# Editing a minibinder against a bacterial plasmid stabilization protein

The surface that the binder covers on this bacterial plasmid stabilization protein is made of loops, a short strand and the edge of a helix. Aromatic and aliphatic side chains lie there among arginines and lysines. The binder, a helical protein of 94 residues, meets them mainly with its second and third helices.

Target sequence: MNSAKFDPEAQAEFLSAVMYYEKCQEGLGRRFRLLVESAVQKIVESPFIYRTLKAPFRRYLLPKFPYSIIYSIEPDHIRIIAVAHNKRKPGYWSNRFQNLQKSSDK

Starting binder sequence: EEEELEELIDLIIKLINSFAEKKGLPELDAEEFKDDIKEAKEYEGLNLSTIYHIGKQQMYDIAEDDPESEDEFDEVMYELLEDNGLSEIYDFEQ

A model of the two together, with the target as the first chain:
């Protein structure tokens, strides 16, 4: 079974969206969080079935919320690159893949 | 089994295009859908659950973040599965 690891920026996007939705309506942030967690589990279970945008990036489109999970398949885990609002510029997260090389030096 | 899965692929394409026409939404790119399925077959094998989930992702993309269209599509897709005796398909989360 593969595990998932969030890039720092993806984790920040996830938490920010959860907080945003909870401020909009009590319990809405929890619903968003649960859908993201369910999506990540589905990605881990079947990582190759979801749309390839441009190698190595794949996209899982979240139901009910205007967000997508951008991920890549690493040798021993699923890397969550972005929790991206669908209205943001396509590919704004693409430099994060290269920044991983700098982070892995730490 | 592969012939039955290919029939499901064609049914899903027709279903999505009929739904999109009714709602005034863009047509499914059938070549991209089939390419996604071909890639999934190469890595994970081909089964009903795989085809179903790829189809749902395509329909959500066409619906362009419209929850009402997503709900209507989920209902129509469920009816398609029942009508074709495929109710055993993976359904524990929506």
């Amino acid at each position: 079974m593969n595990s998932a690891k969030f890039d720092p920026e993806a984790q920040a996007e996830f938490l920010s969206a959860v907080m945003y939705y909870e401020k909009c309506q009590e319990g809405l942030g929890r619903r968003f969080r649960l859908l993201v967690e369910s999506a990540v589990q589905k990605i881990v279970e079947s990582p190759f079935i979801y749309r390839t945008l441009k190698a190595p990036f794949r996209r899982y489109l979240l139901p009910k919320f205007p967000y997508s999970i951008i991920y890549s398949i690493e040798p021993d885990h699923i890397r969550i690159i972005a929790v991206a609002h669908n209205k943001r510029k396509p590919g704004y997260w693409s430099n994060r893949f290269q920044n991983l090389q700098k982070s892995s030096d730490k | 089994e592969e012939e039955e899965l290919e029939e499901l692929i064609d049914l899903i394409i027709k279903l999505i295009n009929s739904f999109a026409e009714k709602k005034g939404l863009p047509e499914l790119d059938a070549e991209e859908f089939k390419d996604d399925i071909k890639e999934a077959k190469e890595y994970e094998g081909l089964n009903l659950s795989t085809i179903y989930h790829i189809g749902k992702q395509q329909m959500y993309d066409i619906a362009e973040d419209d929850p009402e269209s997503e709900d209507e599509f989920d209902e129509v897709m469920y009816e398609l599965l029942e009508d074709n005796g495929l109710s055993e398909i993976y359904d524990f989360e929506q």

All structures and changes in binding described here are computed, and none is measured. Each round edits the best design so far and is compared with it.

## Round 1: Y60E

The binder's Tyr60, in helix 3, rests against the target's Leu61 and Pro63. With glutamate in its place, predicted affinity decreases, and the edit is dropped. The variant cannot be placed reliably on the target. A charged side chain is probably a poor substitute for an aromatic ring on this nonpolar patch.

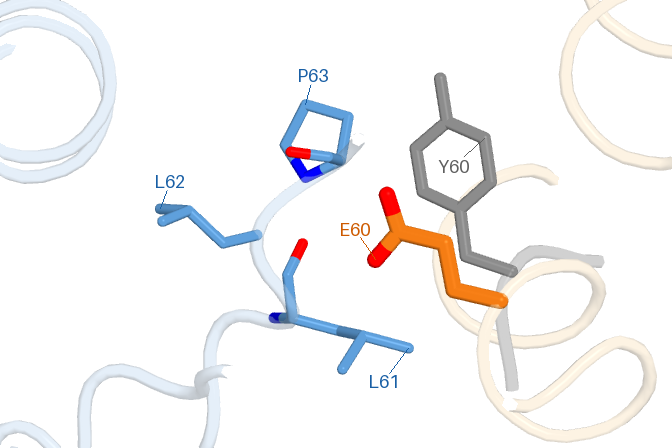
Y60E, laid onto the earlier pose near target Leu61, Leu62 and Pro63, with the old side chain gray, the new one orange and target residues blue. Each close-up shows one of several predicted models, with close polar atoms joined by dashes; the description keeps to bonds found in a majority of the models.

## Round 2: D36A+E44V

Both edits fall in binder helix 2. Asp36 forms a salt bridge with the target's Arg51, while Glu44 lies against target Ser46, Phe48 and Ile49 and hydrogen-bonds to the Phe48 backbone. The modelled interface deteriorates, and neither edit is kept. No dependable binding mode emerges. Alanine and valine cannot make those polar bonds, but their separate effects are unknown.

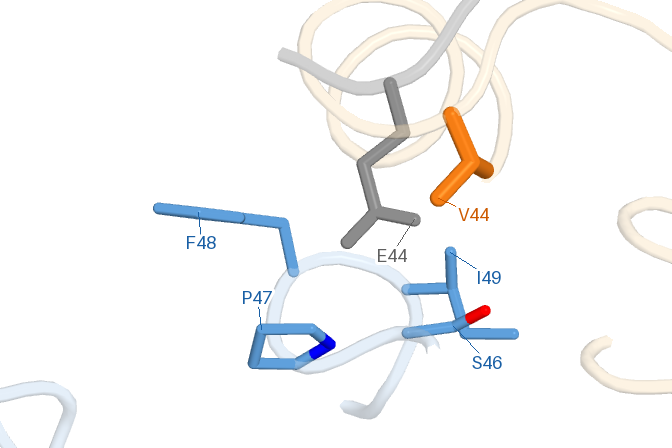
E44V, laid onto the earlier pose beside target Ser46, Pro47, Phe48 and Ile49.

## Round 3: E44Q+P67L

The binder's Glu44, on the target's Phe48 loop, becomes its amide counterpart, and Pro67 in helix 4, which only grazes target Lys64, becomes leucine. Predicted affinity decreases, so the starting design stands. The binding position is uncertain. Glutamine preserves length while removing charge, which may matter, although the proline edit could also be responsible.

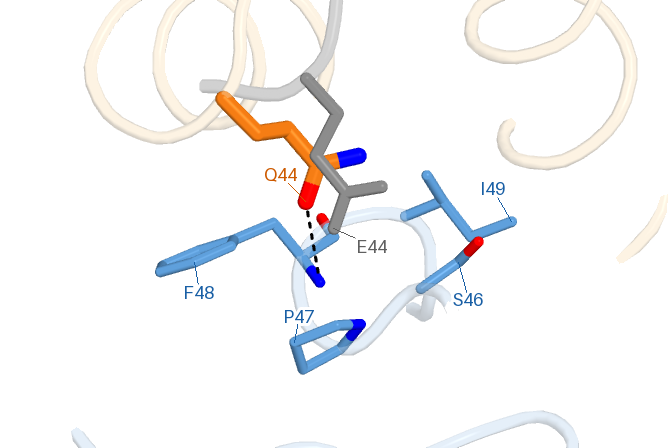
E44Q beside target Ser46, Pro47, Phe48 and Ile49.

## Round 4: D61E

Asp61, in binder helix 3, forms a salt bridge with the target's Arg59, and the edit lengthens it by one methylene. Predicted affinity increases, and D61E is carried forward. Glu61 makes the same salt bridge, so no new partner explains the gain. It may reach the arginine more comfortably, and glutamate generally suits a helix better than aspartate.

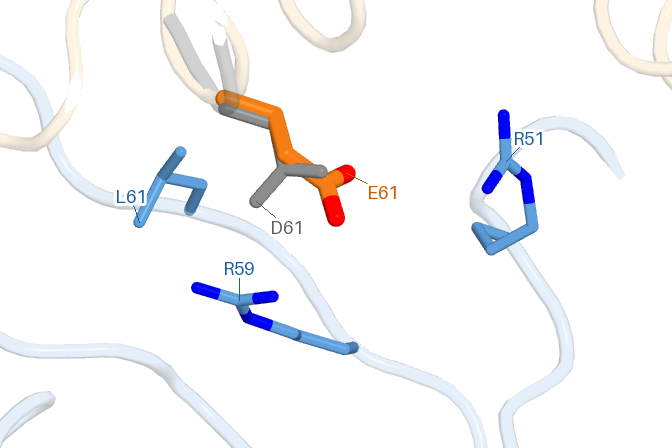
D61E with target Arg51, Arg59 and Leu61.

## Round 5: L48K+Q58H

In binder helix 3, Leu48 has no lasting contact with the target, whereas Gln58 hydrogen-bonds to target Arg51. With lysine and histidine at these positions the modelled interface improves, and both join D61E in the best design so far.

Neither new residue engages the target consistently. Salt bridges appear elsewhere, from binder Glu61, Asp74 and Asp91 to target Arg51, Lys64 and Lys42, respectively. The benefit therefore seems indirect, and it cannot be assigned to either edit alone.

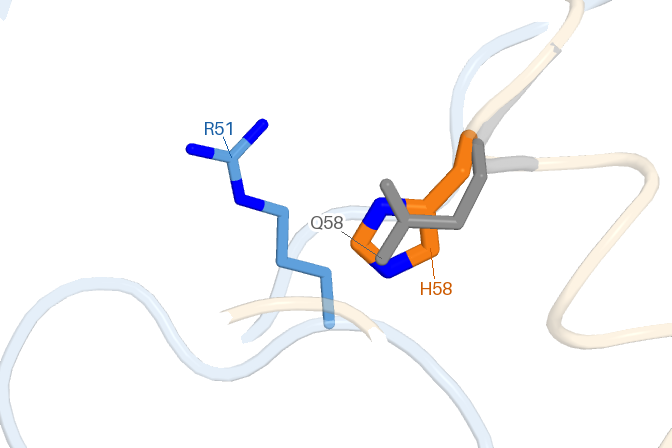
Q58H near target Arg51.

## Round 6: P67L

The binder's Pro67, at the fringe of target Lys64, is now changed to leucine by itself. Predicted affinity decreases, and proline stays. Leu67 does settle against Lys64, but binder Tyr60 loses contact with target Leu61. Proline may help shape the start of helix 4, and with it the seating of nearby residues.

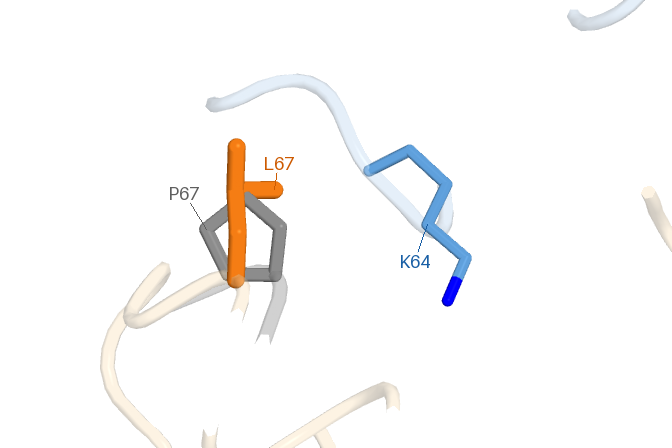
P67L next to target Lys64.

## Round 7: E44M

In the best design so far, binder Glu44 touches target Ser46 and Phe48 and bonds to the Phe48 backbone. Substituting methionine makes the modelled interface deteriorate sharply, and the edit is discarded. The model finds no clear placement for this variant. Methionine is long and flexible, but its sulfur probably cannot replace a carboxylate as a hydrogen-bond acceptor.

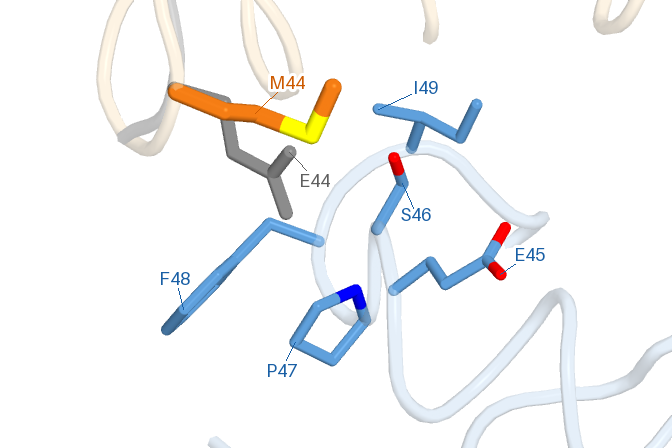
E44M, laid onto the earlier pose along the target stretch from Glu45 to Ile49.

## Round 8: Y43L

Tyr43, in binder helix 2, leans on the target's Phe48. Leucine here brings a large decrease in predicted affinity and is not retained. The arrangement of the complex becomes uncertain. Since leucine is also hydrophobic, the result suggests that Phe48 prefers a broad aromatic partner, though tyrosine's hydroxyl could contribute too.

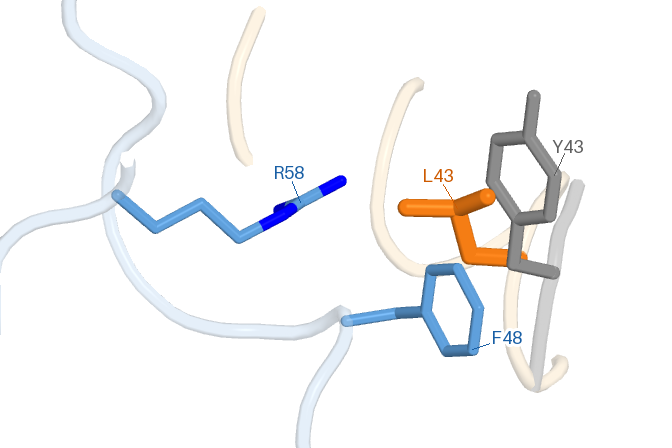
Y43L, laid onto the earlier pose near target Phe48 and Arg58.

## Round 9: E70K

Glu70, in binder helix 4, hydrogen-bonds to the backbone of target Lys64, and the edit reverses its charge. The modelled interface improves, and E70K enters the best design so far.

Lys70 bonds to the backbone of target Leu62 and Phe65. Binder Tyr60 gains contact with Leu62, and binder Glu64 forms a salt bridge with target Arg59 and touches Asn86. Meanwhile, binder Asp65 lets go of target Pro66 and Asn86, and binder Asp74 loses its bridge to Lys64. Lysine probably succeeds by donating hydrogen bonds to exposed carbonyl oxygens, which can welcome a positive group even on a basic surface.

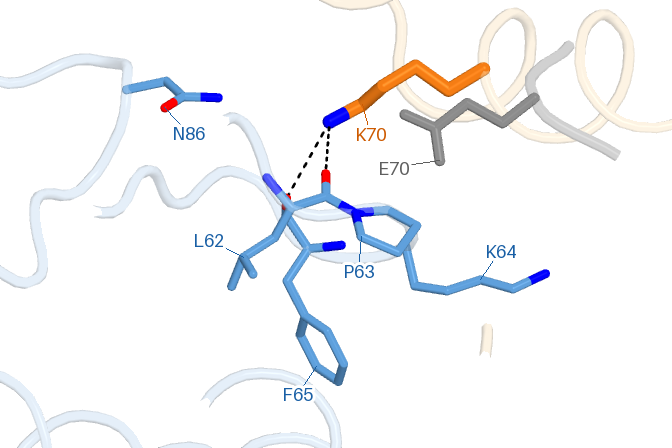
E70K among target Leu62, Pro63, Lys64, Phe65 and Asn86.

## Round 10: H53E

His53, in binder helix 3, lies against the target's Lys42. When it becomes glutamate, predicted affinity decreases, so histidine remains.

Glu53 forms a salt bridge with Lys42 and a hydrogen bond with target Tyr50. However, binder Lys56 now sits close to the like-charged Lys42, and binder Asp36 and His58 both lose their hold on target Arg51. These costs apparently outweigh the new bonds.

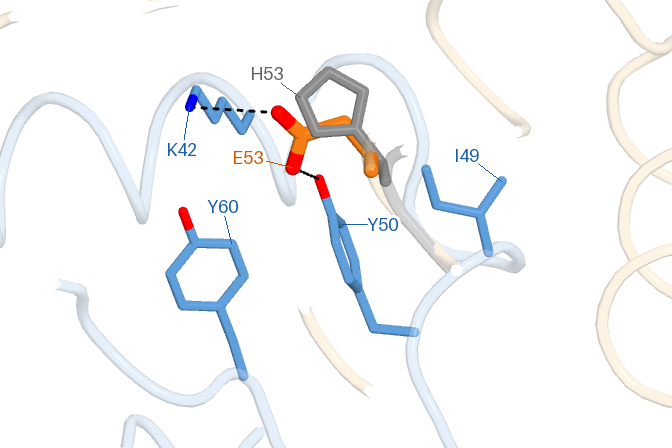
H53E with target Lys42, Ile49, Tyr50 and Tyr60.

## Round 11: E44I

Isoleucine replaces the binder's Glu44, which touches target Ser46, Phe48 and Ile49 and bonds to the Phe48 backbone. Predicted affinity decreases steeply, and the edit is set aside. Ile44 touches only Ile49. A branched hydrocarbon cannot accept the backbone hydrogen bond, and nonpolar contact seems not to compensate.

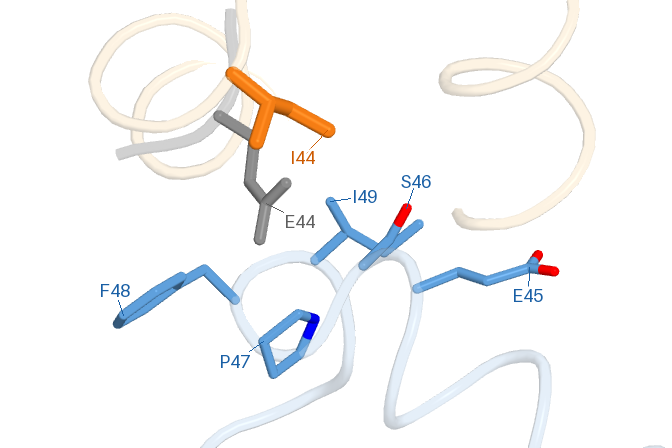
E44I along the target stretch from Glu45 to Ile49.

## Round 12: D65N

Asp65, in the binder loop between helices 3 and 4, just brushes the target's Lys87. With asparagine, predicted affinity is essentially unchanged, and the edit is not adopted. Asn65 sits more fully against Lys87, while binder Glu64 loses contact with target Asn86. The changes may cancel, and the charge at position 65 appears to matter little.

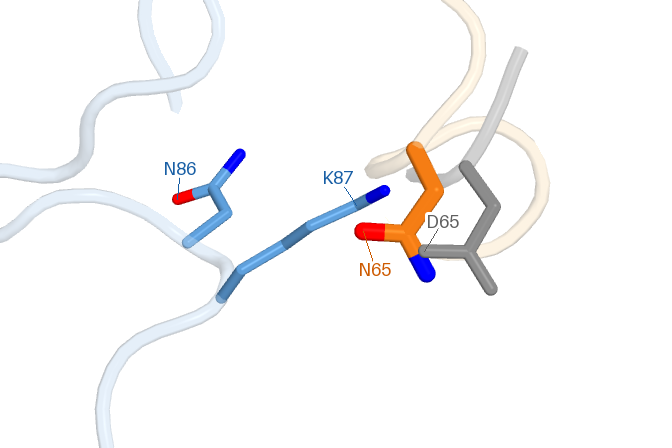
D65N near target Asn86 and Lys87.

## Round 13: A40I

The small Ala40, in binder helix 2, sits against the target's Ile49. On enlarging it to isoleucine, the modelled interface deteriorates severely, and alanine is kept. No trustworthy complex is obtained. Binder Glu44, Thr50 and Ile54 already surround Ile49, so there is probably no room for a branched side chain.

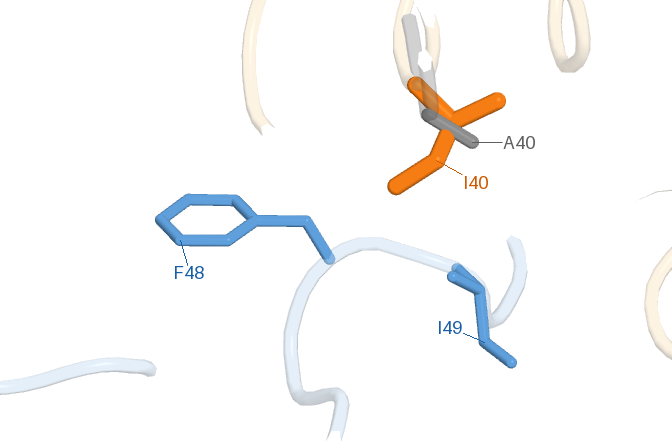
A40I facing target Phe48 and Ile49.

## Round 14: E44T

The binder's Glu44, with its backbone bond and contacts along target Ser46, Phe48 and Ile49, is exchanged for threonine. The result is a decrease in predicted affinity, and the edit goes no further. Thr44 touches only Phe48 and lacks the hydrogen bond. Although polar, it is neutral and may be too short to do glutamate's job.

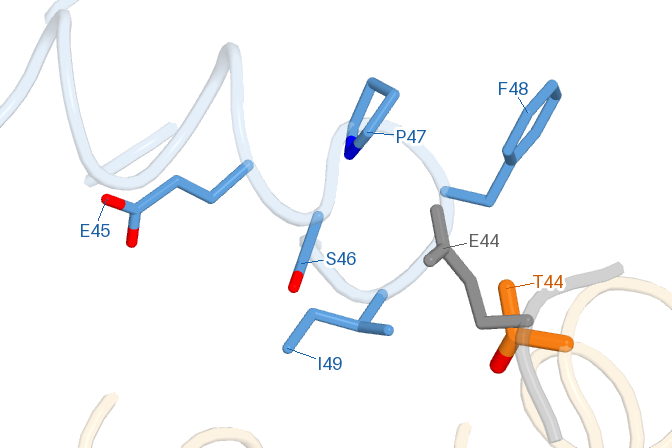
E44T along the target stretch from Glu45 to Ile49.

## Round 15: E44D

Aspartate keeps the charge of binder Glu44 while shortening the side chain that meets target Ser46, Phe48 and Ile49. The modelled interface deteriorates, and glutamate stays.

Asp44 touches the same residues and bonds to the backbone of both Phe48 and Ile49, so the contacts do not explain the decline. Taken together, the variants suggest that this site needs both a carboxylate and glutamate's length.

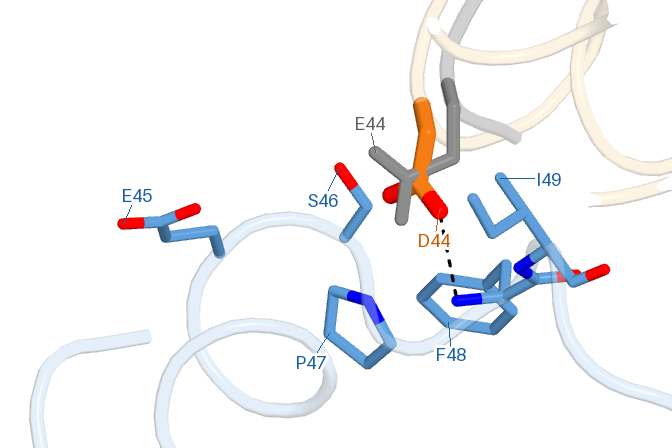
E44D along the target stretch from Glu45 to Ile49.

## Round 16: H58N

His58, in binder helix 3, now rests against the target's Arg51. Changing it to asparagine leaves predicted affinity about level, and the best design so far is retained. Asn58 hydrogen-bonds to Arg51. Binder Glu32 and Glu61 gain contact with target Arg51 and Leu61, respectively, and the backbone of binder Glu64 bonds to target Asn86. These additions bring no clear benefit, suggesting that position 58 tolerates different polar residues.

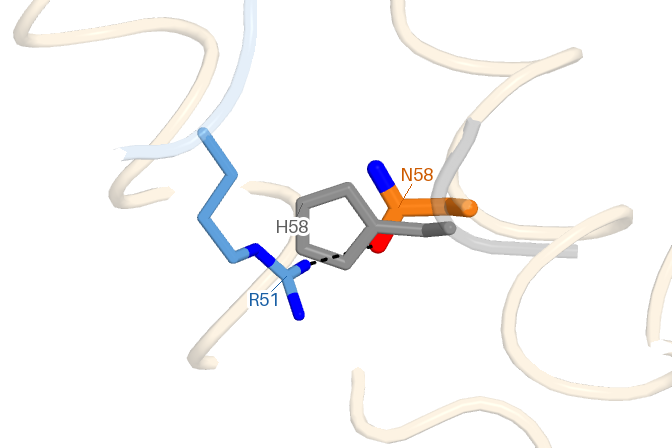
H58N near target Arg51.

## The final design

The best design overall is that of round 9, L48K+Q58H+D61E+E70K. Its predicted affinity is far higher than that of the starting design, and its interface is modelled with confidence.

Final binder sequence: EEEELEELIDLIIKLINSFAEKKGLPELDAEEFKDDIKEAKEYEGLNKSTIYHIGKQHMYEIAEDDPESKDEFDEVMYELLEDNGLSEIYDFEQ

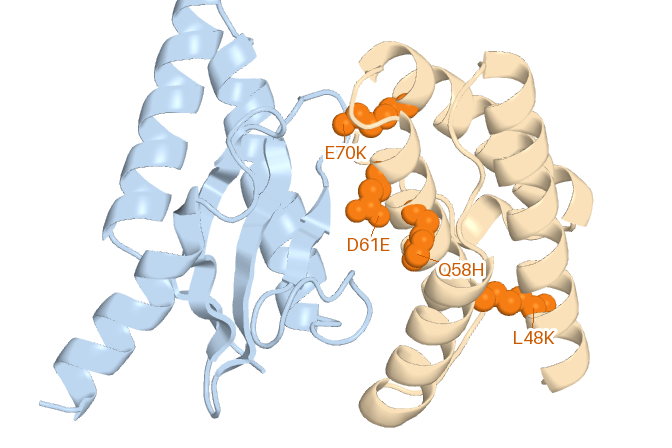
The final complex, with the target pale blue, the binder pale orange and side chains that differ from the start as orange spheres.

## What this target wants from a binder

The predictions favor a close fit around the target's Phe48 and Ile49. On the binder, this means an aromatic Tyr43, a small Ala40 and a Glu44 that bonds to the loop backbone, supported by Thr50 and Ile54. At the neighboring patch, binder Tyr60 covers target Leu61, Leu62 and Pro63, while the unedited Gln57 bonds to the Leu61 backbone. A donor such as lysine is favored at binder position 70, facing the backbone of target Leu62 and Phe65.

Around these sites, acidic binder residues meet basic target residues. Glu32, Asp36 and Glu61 pair with Arg51, Glu39 with Arg58, Glu64 with Arg59, Asp71 with Lys64, and Asp91 and Glu93 with Lys42. Glutamate is preferred to aspartate at binder position 61, while positions 58 and 65 accept asparagine.

The predictions argue against replacing the binder's Glu44, adding bulk at position 40, removing the rings at 43 and 60, or trading Pro67 for leucine. They also caution against adding acid wherever a lysine is near, as at binder position 53, because a new salt bridge can come at the expense of contacts elsewhere.